The binder covers a patch of beta strands, together with nearby loops and part of a helix, on a bacterial EndoU nuclease domain-containing protein from Capnocytophaga. It is a 78-residue minibinder that meets this surface with two helices.

Target sequence: MINFYQLWELLPQAGKIEQVLFEITEEITDVNGKTGKLIVKNADKVELLNKKLIQELREKGVKFTEENLEFITKNIDGMIIFLEKGSKTSGLEHIIEGKWNGRIDFQNLFNGKIKEMVDNIYKAIKNEKYIKKTIDSSSRLSYVYKIQTTKGLREFKIAVGSNGYIVTLFPNW

Starting binder: SREERIAQLRAELDDISIDFDMRMEYVDGSERNAIRSAGSEEGKEAARRKAAAERARIRRDYAEDNGEYQRELDRALQ

Predicted structure:
Amino acid sequence: MINFYQLWELLPQAGKIEQVLFEITEEITDVNGKTGKLIVKNADKVELLNKKLIQELREKGVKFTEENLEFITKNIDGMIIFLEKGSKTSGLEHIIEGKWNGRIDFQNLFNGKIKEMVDNIYKAIKNEKYIKKTIDSSSRLSYVYKIQTTKGLREFKIAVGSNGYIVTLFPNW
Amino acid sequence: SREERIAQLRAELDDISIDFDMRMEYVDGSERNAIRSAGSEEGKEAARRKAAAERARIRRDYAEDNGEYQRELDRALQ
Repeated sequence: MINFYQLWELLPQAGKIEQVLFEITEEITDVNGKTGKLIVKNADKVELLNKKLIQELREKGVKFTEENLEFITKNIDGMIIFLEKGSKTSGLEHIIEGKWNGRIDFQNLFNGKIKEMVDNIYKAIKNEKYIKKTIDSSSRLSYVYKIQTTKGLREFKIAVGSNGYIVTLFPNW
Repeated sequence: SREERIAQLRAELDDISIDFDMRMEYVDGSERNAIRSAGSEEGKEAARRKAAAERARIRRDYAEDNGEYQRELDRALQ
């Protein structure tokens, strides 16, 4: 219980408990050899980069760069879905550049807080049922999820490759 | 290797195509919703003009990205 108050003092800019706990643990460990006595939800700390899921993805022969992973999880269908740092054309970099709909929507919806957006996408995919799943005529897979933003819960469309790679994400309104 | 570079460029072009198709689908849905909600023919026409402008922007972005990667692919294939 005492560690909860330490978390509040160390990372006021963090928007999510799970992400805050990660970052605070790192900082607490660095200060004076102080023992990080975080009471972490048993599964939460490892679930962003879950090693069992990473191994499962490798066993399927999926190519990815572990150092570039932002998260890996399973949705309600048991499909592995993962986000990489990406590039101009796909993944996190592409999503945050805000080319979709011609606005700077990440500045408006997440106050420019990339980690908060990433964690909210992760939680939505891991914990919630998608509103809609679509496979188009080209076998392209997409989902609609409700994702928490600074303006409340909003629907987003997420394009996913057949291997689980998030190609792009943008508002569904 | 040259073959790895070519494979990478083809994958990036495919990603660009996926993103374009989904952005166009978004505009189509947004337009339908705006027209359905419009209270006048003038409002419906405004929704159509907004969607047309958005499609033009999406096509311009696509042409720039696709052209860039296509030129790189052409270079790698020489």

All structures here, and all judgments of whether a mutation strengthens, weakens or preserves binding, are computed rather than measured. Each design modifies the working design, the best so far. Residues belong to the binder unless marked as the target's.

## Design 1

What is the verdict on S to F at position 30, A to Q at 34 and R to E at 60? Neutral: predicted binding is about flat. F30, on helix 1, rests against target W173, which serine only grazed, while positions 34 and 60 make no lasting contact. The starting binder remains the working design.

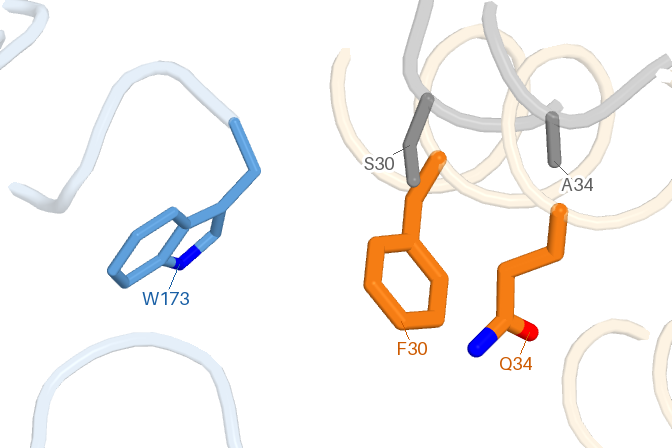
S to F at 30 and A to Q at 34 with target W173, showing old side chains in gray, new ones in orange and target residues in blue. These views use one predicted model apiece and draw its polar contacts as dashes; the discussion ignores those that don't recur across predictions.

## Design 2

Do E to R at position 12, E to Q at 54 and D to K at 65 help, hurt or neither? They hurt predicted binding and are dropped. D65, on helix 2, paired with target K88 and K99, so lysine there may be repelled. That is tentative, since this variant cannot be placed reliably.

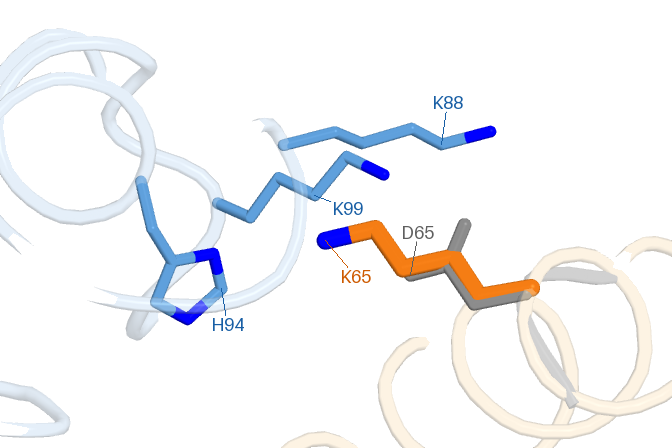
D to K at 65, overlaid on the earlier pose, with target K88, H94 and K99.

## Design 3

Would E to R at position 25 and D to E at 65 weaken binding? Yes, in the prediction, so neither stays. Arginine replaces the acid that paired with target K157, a plausible cost, but the variant's binding geometry is uncertain.

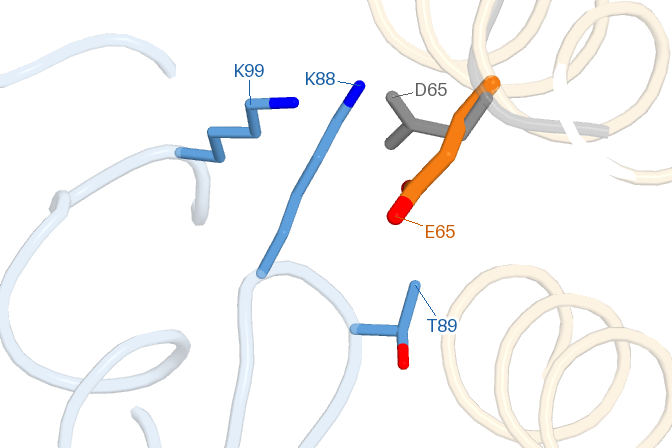
D to E at 65, overlaid on the earlier pose, with target K88, T89 and K99.

## Design 4

What should we expect from D to H at position 15, Y to A at 26 and I to A at 58? Improved binding is predicted, and this becomes the working design. H15 keeps the hydrogen bond to target S90 and contact with V167, and its ring also reaches target Y165. A26 gives up tyrosine's broad contact with target residues 170 to 173, while position 58 stays off the interface. Histidine's added packing may contribute, but it is not tested alone.

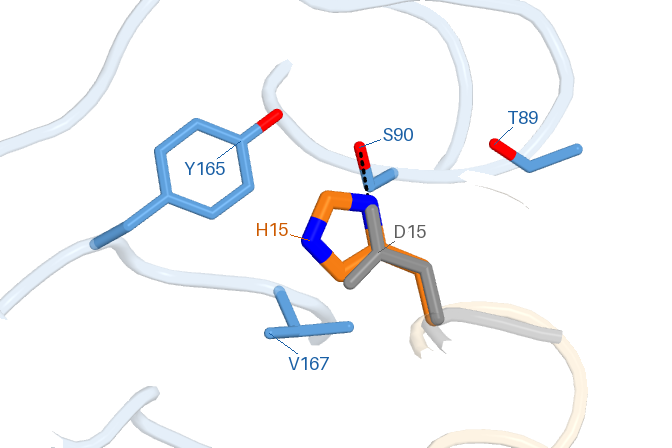
D to H at 15 with target T89, S90, Y165 and V167.

## Design 5

In short, what do S to F at position 30 and R to E at 57 do? They are expected to enhance binding, and both carry forward. F30 again lies against target W173, while position 57 loses a faint contact with target N101. F30 was also in the neutral first design, so the difference may lie in the accompanying changes, such as removing positive charge near a basic target loop.

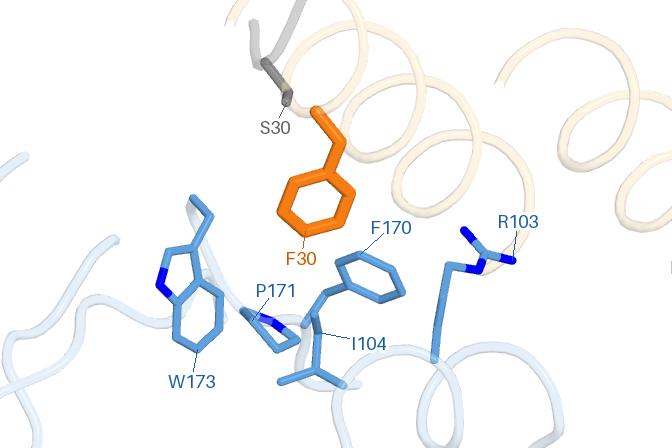
S to F at 30 with target R103, I104, F170, P171 and W173.

## Design 6

How should we judge H to Y at position 15, S to W at 17 and D to W at 61? Unfavourably: predicted binding falls, and they are discarded. Y15 keeps histidine's neighbours but loses the hydrogen bond to target S90, and W17 loses one to target R140. New packing of W61 against target K99 apparently does not compensate.

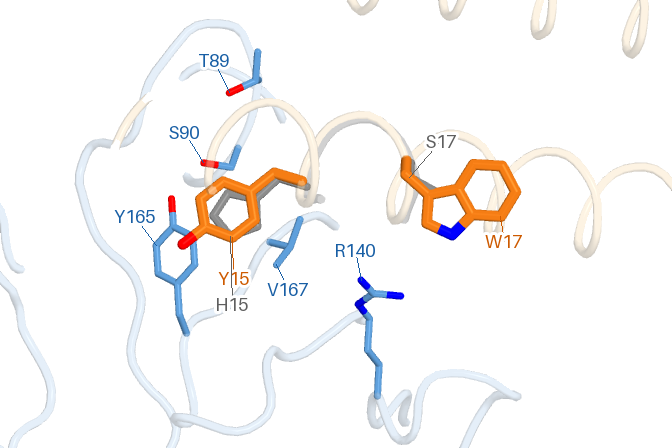
H to Y at 15 and S to W at 17 with target T89, S90, R140, Y165 and V167.

## Design 7

Are M to L at position 22 and E to D at 54 helpful, harmful or neutral? Neutral for predicted binding, so the working design stands. Leucine still touches target K157 and F170 but misses A159, suggesting that another hydrophobic side chain can serve on these strands. Neither acid at 54 makes a lasting contact here.

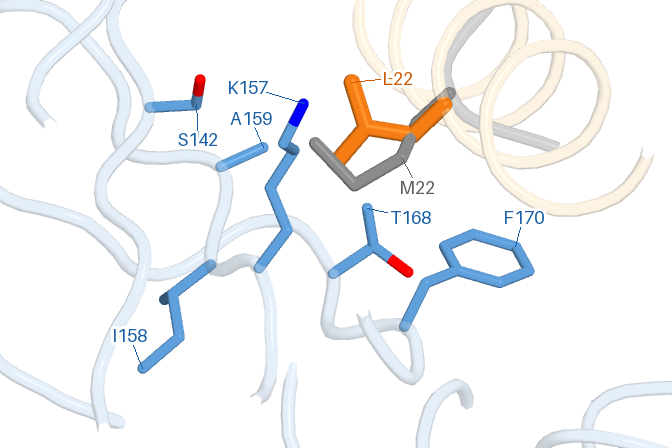
M to L at 22 with target S142, K157, I158, A159, T168 and F170.

## Design 8

Would the variant with E to D at position 12 and S to E at 17 bind less well? No, it is predicted to bind better, and both mutations stay. D12 preserves the hydrogen bond to target T89, while E17 loses the one to target R140. The contacts do not explain the gain, though extra negative charge may suit this basic surface.

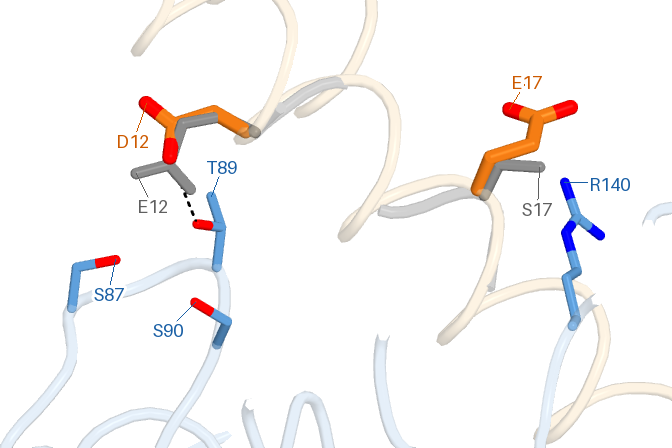
E to D at 12 and S to E at 17 with target S87, T89, S90 and R140.

## Design 9

What is the likely outcome of D to W at position 19, D to Y at 21 and E to K at 54? Predicted binding is greatly diminished, and none is kept. D19 made hydrogen bonds to target H94 and T168 and a salt bridge to target R103, while D21 paired with target R140. The aromatic replacements still touch the target but lose these polar bonds, probably a major cost. K54 finds no stable partner.

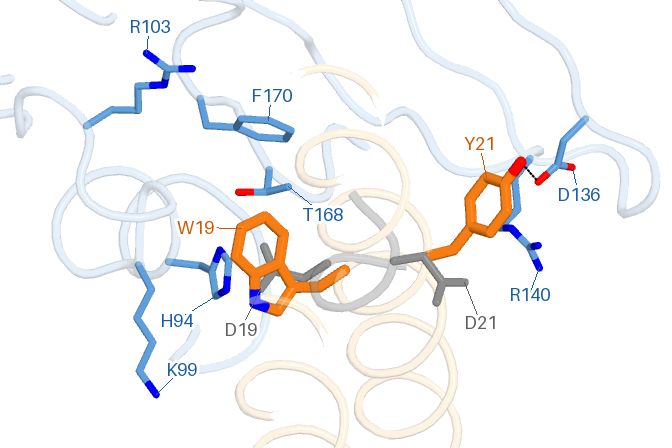
D to W at 19 and D to Y at 21 with target H94, K99, R103, D136, R140, T168 and F170.

## Design 10

Briefly, what is the effect of I to L at position 16 and E to W at 25? They are expected to diminish binding sharply and are set aside. L16 meets target T89 as isoleucine did. W25 spreads over target K157, F170, P171 and N172 but forfeits the salt bridge to that lysine, suggesting that charge matters more here than coverage.

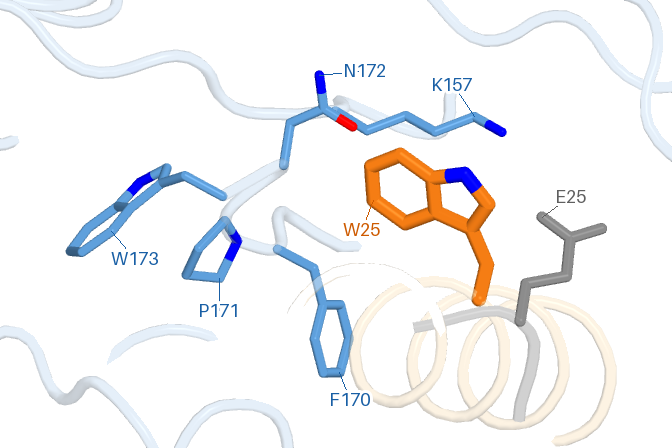
E to W at 25 with target K157, F170, P171, N172 and W173.

## Design 11

What verdict do D to E at position 12 and A to Y at 26 earn? Unfavourable: computed binding drops, so D12 and A26 remain. Either acid bonds to target T89. Tyrosine extends alanine's contact with target W100 to F170, P171 and W173, but N33 loses its hydrogen bond to target W173 and D65 its pairing with target K88. The larger ring may shift how the binder sits.

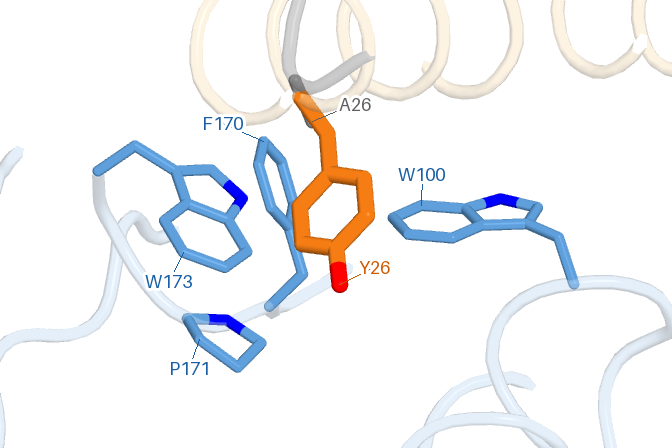
A to Y at 26 with target W100, F170, P171 and W173.

## Design 12

How do N to V at position 33 and E to N at 54 rate? They help predicted binding and join the working design. V33 gives up a hydrogen bond to the backbone of target W173, and N54 only brushes target N101, so neither explains the gain directly. Elsewhere, M22 gains contact with target T168 and A26 with target F170, perhaps reflecting a closer fit.

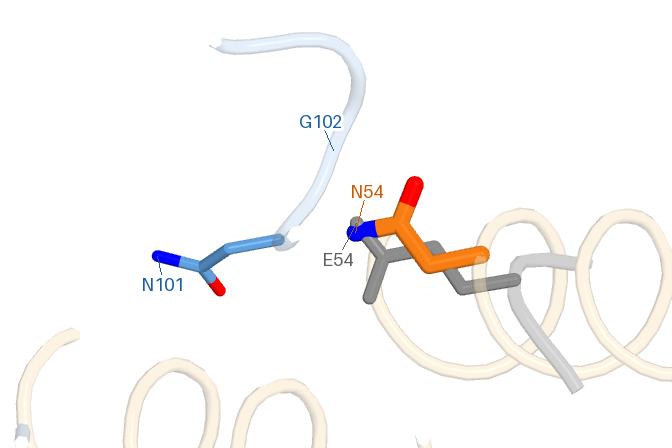
E to N at 54 with target N101 and G102.

## Design 13

Would R to K at position 23, V to A at 33 and D to E at 65 reduce binding? Yes, modelled binding is weaker, and they are left behind. K23 loses arginine's hydrogen bond to the backbone of target K99, and A33 no longer reaches target W173. E65 loses the salt bridge to target K88, so side-chain length may matter even when charge is preserved.

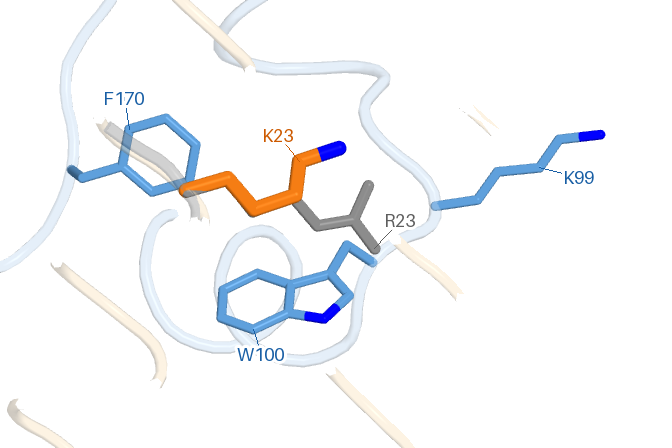
R to K at 23 with target K99, W100 and F170.

## Design 14

What is expected of A to Q at position 34, S to E at 37, K to Q at 50 and N to D at 54? Better predicted binding, and all four carry forward. Positions 34 and 37 stay off the interface, but Q50 now hydrogen-bonds to target R103 and D54 forms a salt bridge with it. E57 and D61 also pair with target K99, so helix 2 seems to complement this basic loop. D54 made no such bridge in design 7, suggesting that it depends on its surroundings.

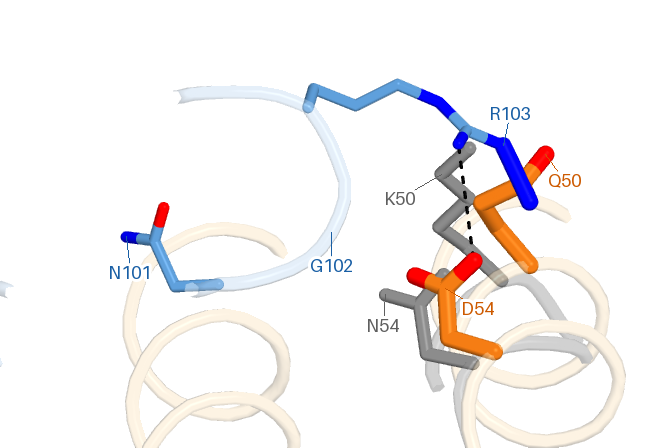
N to D at 54 and K to Q at 50 with target N101, G102 and R103.

## Design 15

What is the short answer on M to Q at position 22, G to W at 29, F to Y at 30 and E to W at 68? Binding is expected to fall steeply, and the working design stands. The mutations make a hydrophobic contact on the target's strands polar, add bulk near target W173 and remove an acid paired with target K88. Any could matter, and no reliable structure is available to distinguish them.

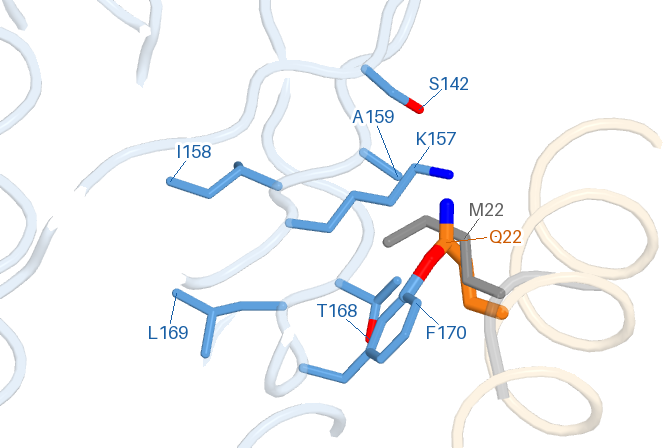
M to Q at 22 with target S142, K157, I158, A159, T168, L169 and F170.

## What this target wants

Design 14 is the best overall, with a confidently modelled interface and far better predicted binding than the start.

Final binder: SREERIAQLRADLDHIEIDFDMRMEAVDGFERVQIREAGSEEGKEAARRQAAADRAEARRDYAEDNGEYQRELDRALQ

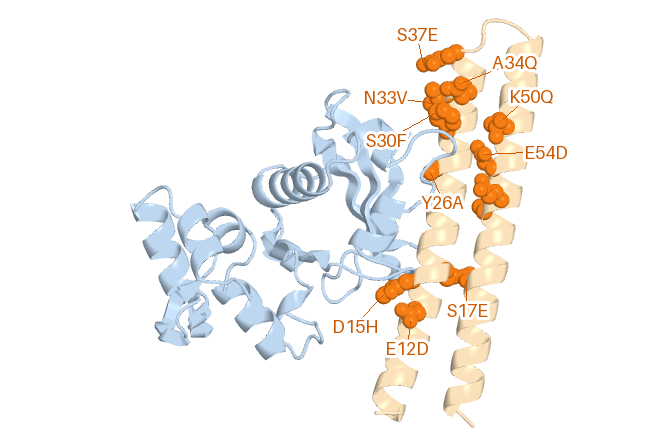
The final complex, with the target in pale blue, the binder in pale orange and side chains that differ from the start as orange spheres.

On helix 1, the predictions favor precise polar partners: D19 for target H94 and T168, D21 for target R140 and E25 for target K157. D12 and H15 add hydrogen bonds to target T89 and S90. Packing comes from methionine or leucine at 22 and a small alanine at 26, both against target F170, and from F30 beside target I104 and W173.

On helix 2, they favor acidic and polar side chains facing the basic loops: Q50 and D54 for target R103, E57 and D61 for target K99, and D65 and E68 for target K88.

They disfavor designs that reverse the charge of paired acids, replace D65 even with glutamate, or trade polar bonds for bulky aromatic contact. Because mutations always came in groups, each preference for an individual position remains an inference.